The target is an Immunity protein 35 domain-containing protein from Nitrospirota, possibly a single domain: MPTLEEQQRLVQAENLVLDQITTEAVVSAWGSPPVYHSEFSYFFVMPDFSVIPQSRVATGEAPKGWKAGVHAGEGVYLAYPDRGWLLVFLDELLVYKEKLKAEELYALAKAWSYEDRFKTRLDETFKP

The starting antibody Fv, numbered sequentially along each chain: VH: QVQLVQSGAEVKKPGASVKVSCKASGYIFELFSIHWVRQAPGQRPEWMGWINPQSGKTKYSQKFQDRVNLTRDTSASTVFMELINLRFEDTAIYYCIRQGLRLPWGQGTLVTVSS VL: EIVLTQSPLSLPVTLGQPASISCRSSQDLSYGGGINALNWFQQRPGQSPRRLIYKASNRLSGVPDRFSGSGSGTDFTLRISRVEAEDIGVYYCMQDKGIPFTFGQGTRLEIK

Predicted structure:
């Protein structure tokens, strides 16, 4: 586990290494995100052990190549529209990153306020 | 620096209730759930439940579900744990804990139940 | 609920000697990716517990490298390669795979 200072250097260089960067490091390096969210979330666990938030996949679908792995936990979502990043954390560790256009990142606040978008999947055991 | 500062010690009679506050600072309050754990003298810690400060949603240990209530005041960056119908066995130190890698703990609040 | 059983419950050691603490779970703590939801906490006298190890074997930053965690599934071990005076306290394993999250009984580490 890198030190906070080492993590901050990675973040400043936009070298966003999964499982090595904390929310603290990102907020310290880039400041408070203009758009953020915290929600109990489900994640597809891919065969290479990478994770994809269920919210980043079309409703009722799974990522290509997914077999059966699922993880659930408190997801923390930081969006930095001016930098083009959506960053997603489990247990404070960066587990998913996605480069998006600024308008898409600003739109996430509205999407997160739409509670029904996850209702079916939040209330069910997830299956491939 | 992440800090969780809890309200002071309480002495209560059986059948009363207690409400312990936990004021958070040093991070974006709404991003991380707050857990509550108690530790009776000489005993292992015992998880009571958590609250998501952004939504206000809670989950409780079944043991405490009928007697514990977790709430928050987002504007004060503060979480509250209320335990009702206190018994002698509820004598313990009560801790708030922020979800995360380090799991920062509050300093603890001693609640003593005696007649 | 998942029960965690630690042994020994009391562990006297001489300074500079190794220490080993076992934690057994009533249920498998593994989940996707070969990861185990097992944590180790240290509680020094008069203080709140702090996490040393997460996901069975990952040391938090700032935890001395004399602390190591190992194991998978239902059997886990915390090792201290050389005990120092500051290591006195109670050590707990804790699982966060399922609600309620649960702790072991604790192992009291004493210098002797």
């Amino acid at each position: 586990m890198p030190t906070l200072e080492e993590q901050q250097r990675l973040v400043q260089a936009e070298n966003l290494v999964l499982d090595q960067i904390t929310t603290e490091a990102v907020v310290s390096a880039w400041g408070s995100p203009p758009v953020y969210h915290s929600e109990f979330s489900y994640f597809f666990v891919m065969p290479d052990f990478s994770v994809i938030p269920q919210s980043r996949v079309a409703t009722g679908e799974a990522p290509k190549g997914w077999k059966a792995g699922v993880h659930a936990g408190e997801g923390v979502y930081l969006a930095y529209p001016d930098r083009g990043w959506l960053l997603v954390f489990l247990d404070e560790l960066l587990v998913y990153k996605e480069k998006l256009k600024a308008e898409e990142l600003y739109a996430l606040a509205k999407a997160w306020s739409y509670e029904d978008r996850f209702k079916t999947r939040l209330d069910e055991t997830f299956k491939p | 620096q992440v800090q969780l500062v809890q309200s002071g010690a309480e002495v209560k009679k059986p059948g009363a209730s207690v409400k312990v506050s936990c004021k958070a600072s040093g991070y974006i309050f709404e991003l991380f759930s707050i857990h509550w754990v108690r530790q009776a003298p000489g005993q292992r810690p015992e998880w009571m439940g958590w609250i998501n400060p952004q939504s206000g949603k809670t989950k409780y240990s079944q043991k405490f579900q009928d007697r514990v209530n977790l709430t928050r005041d987002t504007s004060a960056s503060t979480v509250f744990m209320e335990l009702i119908n206190l018994r002698f066995e509820d004598t313990a130190i009560y801790y708030c804990i922020r979800q995360g890698l380090r799991l920062p703990w509050g300093q603890g609040t001693l609640v003593t139940v005696s007649s | 609920e998942i029960v965690l059983t630690q042994s020994p419950l009391s562990l006297p050691v001489t300074l500079g000697q190794p220490a080993s603490i076992s934690c057994r779970s009533s249920q498998d703590l593994s989940y996707g990716g070969g990861i185990n939801a097992l944590n180790w906490f240290q509680q020094r006298p008069g203080q709140s517990p702090r996490r040393l190890i997460y996901k069975a074997s990952n040391r938090l930053s700032g935890v001395p490298d004399r602390f190591s965690g190992s194991g998978s599934g239902t059997d886990f071990t915390l090792r201290i390669s050389r005990v120092e005076a500051e290591d006195i306290g109670v050590y707990y394993c804790m699982q966060d795979k399922g609600i309620p999250f649960t702790f072991g009984q604790g192992t009291r580490l004493e210098i002797k």

All structures and outcomes here are computed predictions, not measurements, and real binding may differ.

## Candidate 1

Do heavy-chain P to A at position 53 and light-chain S to L at position 30 push affinity up or down?

Up, by prediction, and this becomes the template. Neither position holds a steady target contact before or after. Heavy-chain W50 now rests against target E74, so the benefit may be indirect.

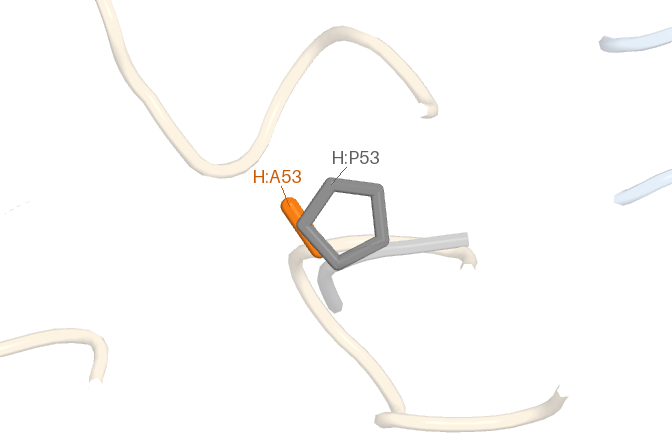
Heavy-chain P to A at position 53, old side chain gray and new orange, with no target residue (blue in close-ups) near enough to draw. In every panel, a dashed line is a polar contact in that particular model; only those that persist from model to model count as bonds in the text.

## Candidate 2

With heavy-chain Q to M at position 99, plus light-chain G to L at 32 and I to F at 99, is binding tightened or loosened?

Seemingly neither, in the model, so the template stays. Hydrogen bonds to target D91 and V70 go, as does contact with P128. Light-chain L32 settles against target V45 and G69, perhaps compensating.

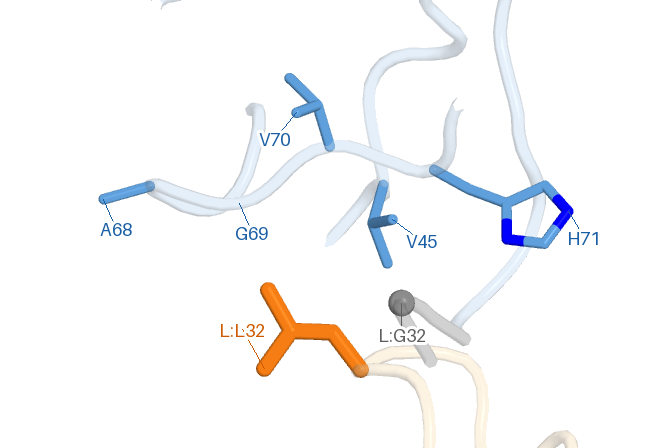
Light-chain G to L at position 32, with target V45, G69 and V70.

## Candidate 3

Before I order heavy-chain L to I at position 31 and light-chain G to F at 32, do they hurt binding?

Yes, predicted binding suffers. Isoleucine branches closer to the backbone, and keeps target Y36 and V76 but misses L78. Light-chain F32 gains contact with target G69, apparently too little to compensate.

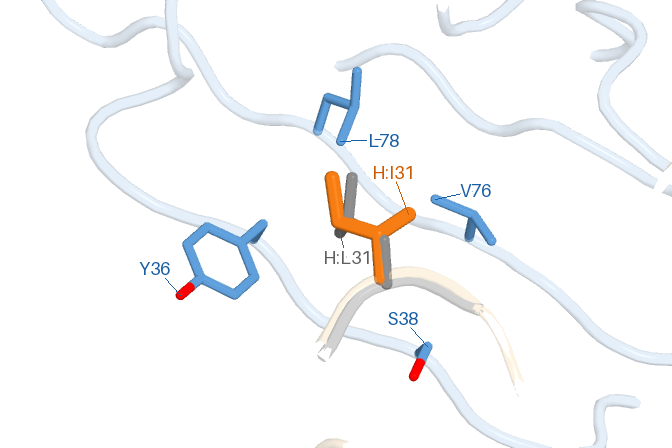
Heavy-chain L to I at position 31, with target Y36, V76 and L78.

## Candidate 4

Which way does affinity move with heavy-chain W to K at position 50, plus light-chain I to Y at 35 and L to F at 60?

Up, the model predicts, making this the template. Heavy-chain position 50 gives up packing against target F40 and E74, light-chain 35 leaves target H71 to graze D91, and light-chain 60 stays out of contact.

The lysine only brushes target E74, though its positive charge may suit that acid. Heavy-chain Q54 gains a hydrogen bond to target Y36's backbone and packing against H37. No single substitution can be credited.

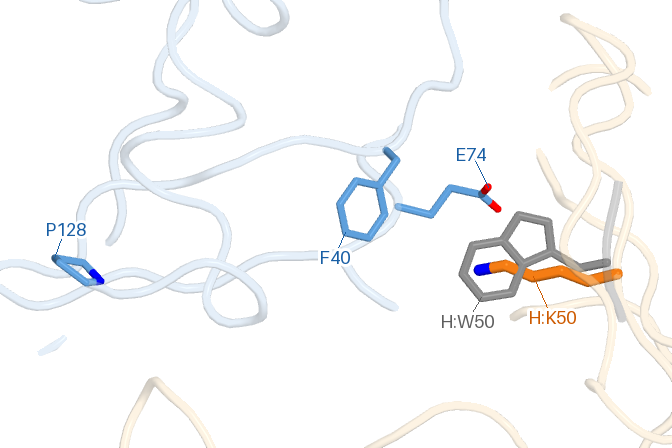
Heavy-chain W to K at position 50, with target F40, E74 and P128.

## Candidate 5

Is binding tighter or looser with heavy-chain R to F at position 98 and G to S at 100, plus light-chain Y to F at 54?

Far looser, by prediction, and the model cannot place the antibody reliably. Phenylalanine cannot reproduce heavy-chain R98's salt bridge to target E92, a plausible cause. The other two positions only graze the target in the template.

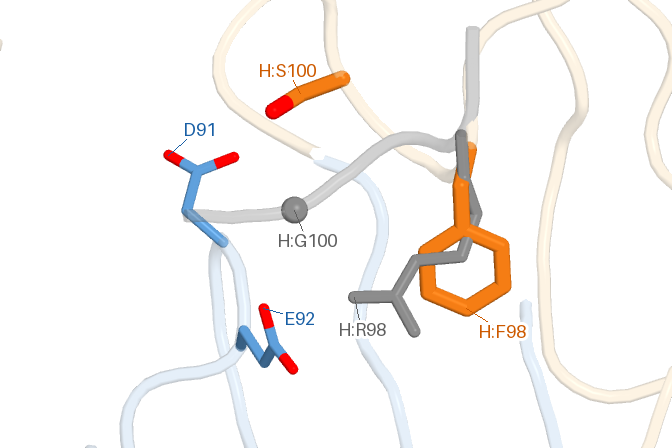
Heavy-chain R to F at position 98 and G to S at 100, laid onto the template's pose, with target D91 and E92.

## Candidate 6

Would heavy-chain L to P at position 31 and light-chain G to Y at 33 hurt binding?

Yes, predicted binding suffers badly. Proline keeps target Y36 and S38 but loses V76 and L78, suggesting that this hydrophobic patch needs leucine's reach. Light-chain Y33 adds packing against target V45, V51, H71 and L90 without rescuing the candidate.

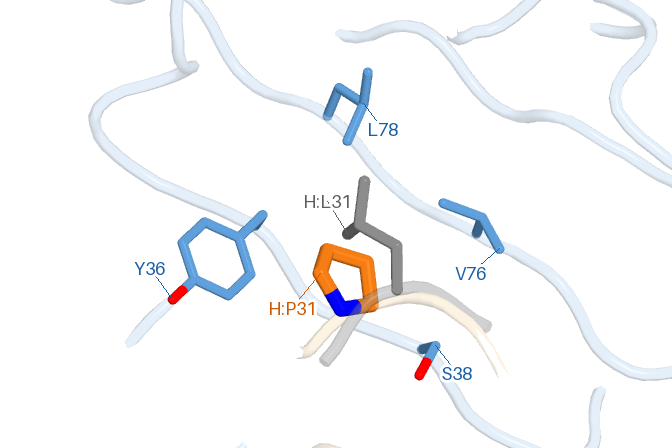
Heavy-chain L to P at position 31, with target Y36, V76 and L78.

## Candidate 7

Do heavy-chain I to H at position 28 and R to S at 102, plus light-chain Y to L at 31, raise or lower affinity?

They lower it, in the model. Each sheds something: heavy-chain H28 loses target V27 and S32, heavy-chain S102 lacks arginine's salt bridges to target E24 and E92, and light-chain L31 leaves target H71.

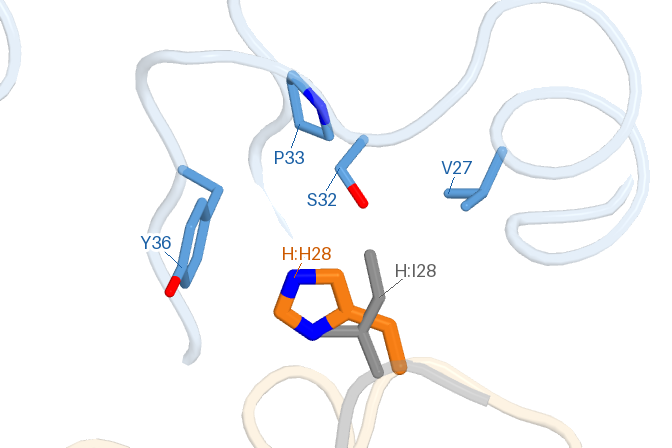
Heavy-chain I to H at position 28, with target V27, S32 and Y36.

## Candidate 8

With heavy-chain Q to Y at position 99, plus light-chain Y to H at 31 and G to Y at 32, does binding tighten or loosen?

It is expected to loosen. Heavy-chain Y99 hydrogen-bonds to target D91 and both light-chain rings meet target H71, so the local contacts do not explain the decline. Elsewhere, heavy-chain Q54 loses its bond to target Y36.

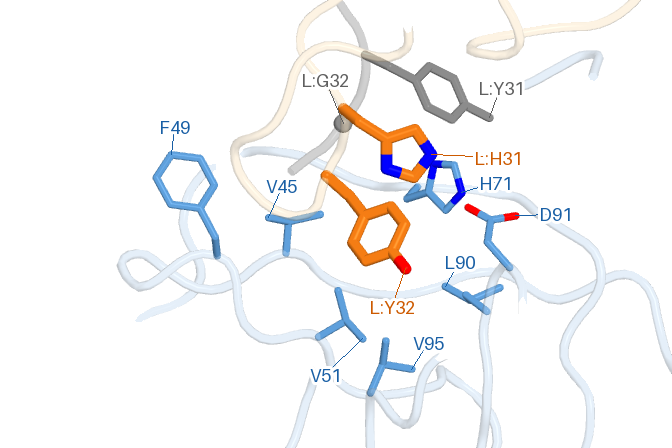
Light-chain Y to H at position 31 and G to Y at 32, with target V45, F49 and H71.

## Candidate 9

Is there harm in ordering heavy-chain I to Y at position 28, F to S at 32 and R to T at 102?

Yes, predicted binding falls sharply, and the antibody shifts. The tyrosine hydrogen-bonds to target S32 but leaves Y36. The small serine loses phenylalanine's packing against target T23, V76 and E92, while uncharged threonine forfeits the salt bridges.

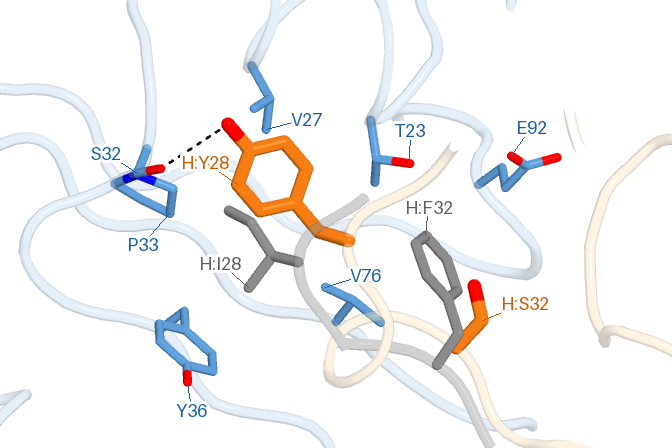
Heavy-chain I to Y at position 28 and F to S at 32, with target T23, S32 and V76.

## Candidate 10

Would you expect heavy-chain E to S at position 30 and G to N at 100 to push affinity up or down?

Far down, by prediction, with no trustworthy placement. In the template, heavy-chain E30 lies against target Y36 and hydrogen-bonds to it. Both candidates replacing heavy-chain G100 fare similarly, hinting that the loop needs glycine, though neither isolates it.

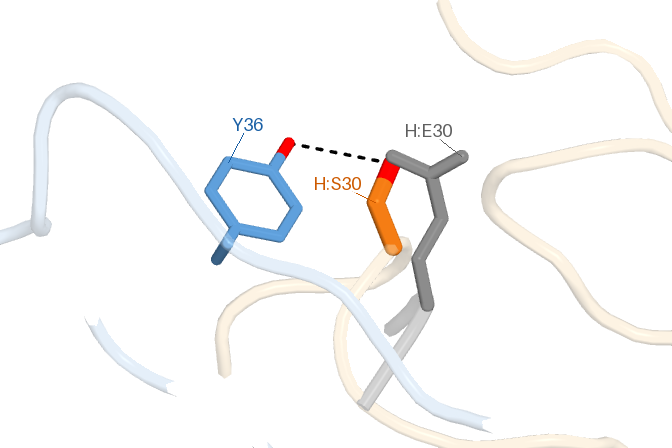
Heavy-chain E to S at position 30, with target Y36.

## Candidate 11

With heavy-chain K to H at position 50 and Q to K at 54, is binding tightened or loosened?

Greatly loosened, by the look of the model. Heavy-chain H50 makes no lasting contact. Heavy-chain K54 still bonds to target Y36 and H37, but packing against H37 goes. Heavy-chain positions 52 and 54 both release target S38's backbone, probably weakening this polar network.

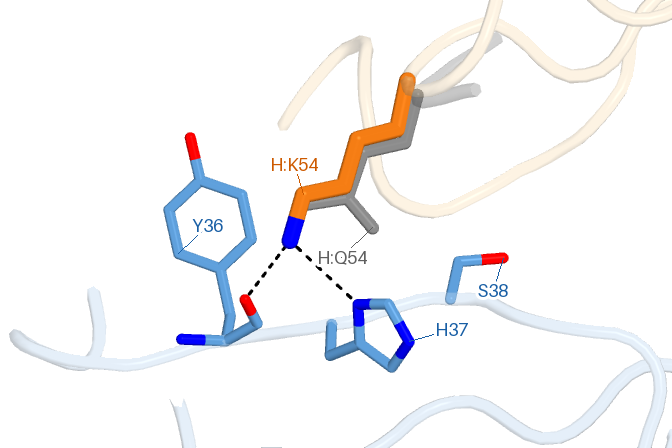
Heavy-chain Q to K at position 54, with target Y36, H37 and S38.

## Candidate 12

Before I order heavy-chain I to M at position 28 and N to D at 52, do they hurt?

Yes, modelled binding suffers, although methionine adds contact with target P33. Aspartate loses asparagine's hydrogen bonds to target S38 and E74, plausibly because it lacks the amide donor and brings negative charge near an acid.

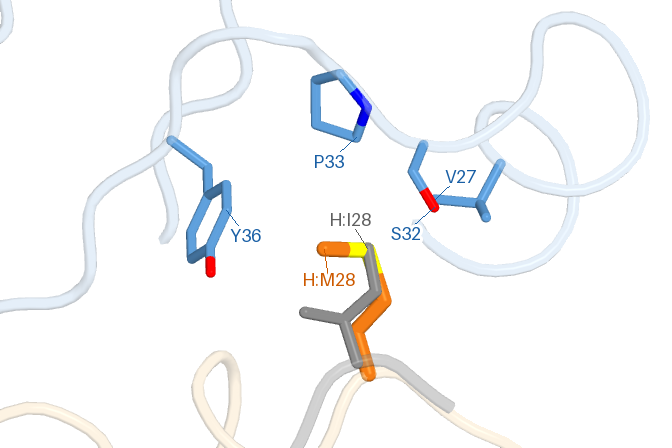
Heavy-chain I to M at position 28, with target V27, P33 and Y36.

## Candidate 13

Does affinity rise or fall with heavy-chain F to T at position 32 and N to R at 52, plus light-chain Y to Q at 35?

Predicted affinity falls steeply, and no reliable complex emerges. Losing heavy-chain F32's packing and N52's hydrogen bonds seems a likelier cause than losing light-chain Y35, which only brushes target D91.

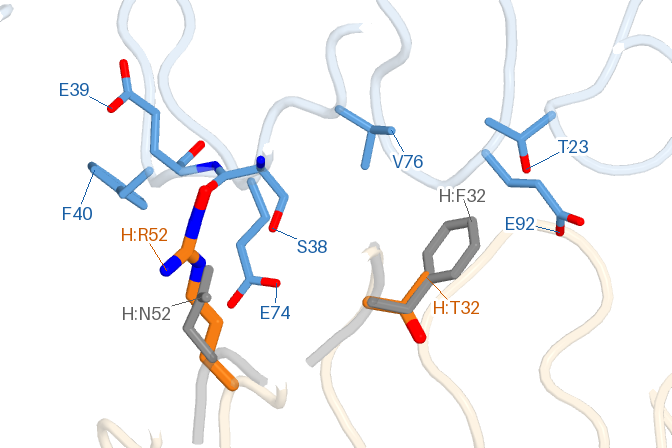
Heavy-chain F to T at position 32 and N to R at 52, with target S38, E74 and V76.

## Candidate 14

Do heavy-chain I to L at position 28 and E to D at 30 tighten or loosen binding?

They loosen it, by prediction. Aspartate preserves glutamate's contacts with target Y36, whereas leucine keeps target V27 and S32 but loses Y36. Shape seems to matter even when chemistry is conserved.

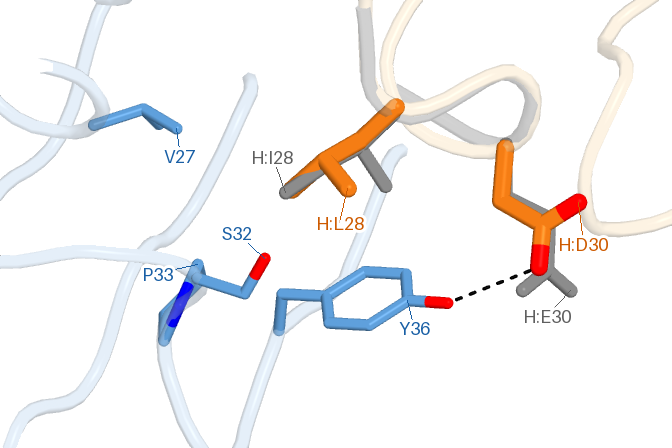
Heavy-chain I to L at position 28 and E to D at 30, with target V27, S32 and Y36.

## Candidate 15

Would ordering heavy-chain F to Y at position 32, plus light-chain Y to G at 31 and G to Q at 32, cost any binding?

Yes, the predicted loss is large. Heavy-chain Y32 loses target V76, perhaps because its hydroxyl fits poorly. Light-chain G31 has no ring to lay against target H71, and light-chain Q32's new hydrogen bond and packing with target V70 apparently cannot compensate.

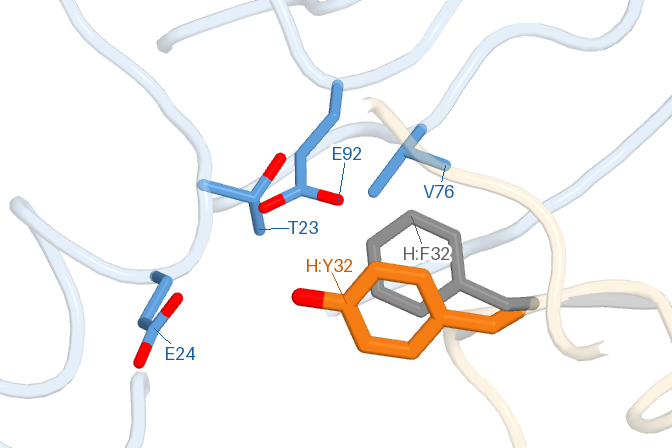
Heavy-chain F to Y at position 32, with target T23, V76 and E92.

## The resulting design

Which design comes out best?

Candidate 4, predicted to bind far better than the start. It carries heavy-chain W to K at position 50 and P to A at 53, plus light-chain S to L at 30, I to Y at 35 and L to F at 60.

Its sequence: VH: QVQLVQSGAEVKKPGASVKVSCKASGYIFELFSIHWVRQAPGQRPEWMGKINAQSGKTKYSQKFQDRVNLTRDTSASTVFMELINLRFEDTAIYYCIRQGLRLPWGQGTLVTVSS VL: EIVLTQSPLSLPVTLGQPASISCRSSQDLLYGGGYNALNWFQQRPGQSPRRLIYKASNRFSGVPDRFSGSGSGTDFTLRISRVEAEDIGVYYCMQDKGIPFTFGQGTRLEIK

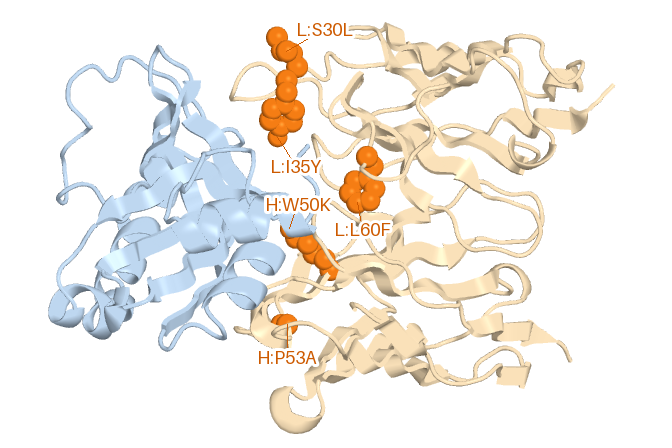
The final complex, target pale blue and binder pale orange, with substituted side chains as orange spheres.

What does this target want from a binder?

The predictions favor an interface carried by the heavy chain. Its hydrophobic I28, L31 and F32 cover target V27, Y36, V76 and L78. Heavy-chain E30, S33 and the amides N52 and Q54 hydrogen-bond to target Y36, H37, S38 and E74. Positively charged heavy-chain R98 and R102 meet the target acids E92 and E24, while aromatic light-chain Y31 rests on target H71.

They disfavor reshaping those hydrophobic residues, charging the amides, removing the arginines or replacing heavy-chain G100, although each lesson rests on combined substitutions. The predicted gains come from changes around this core, and extra light-chain packing never makes up for disturbing it.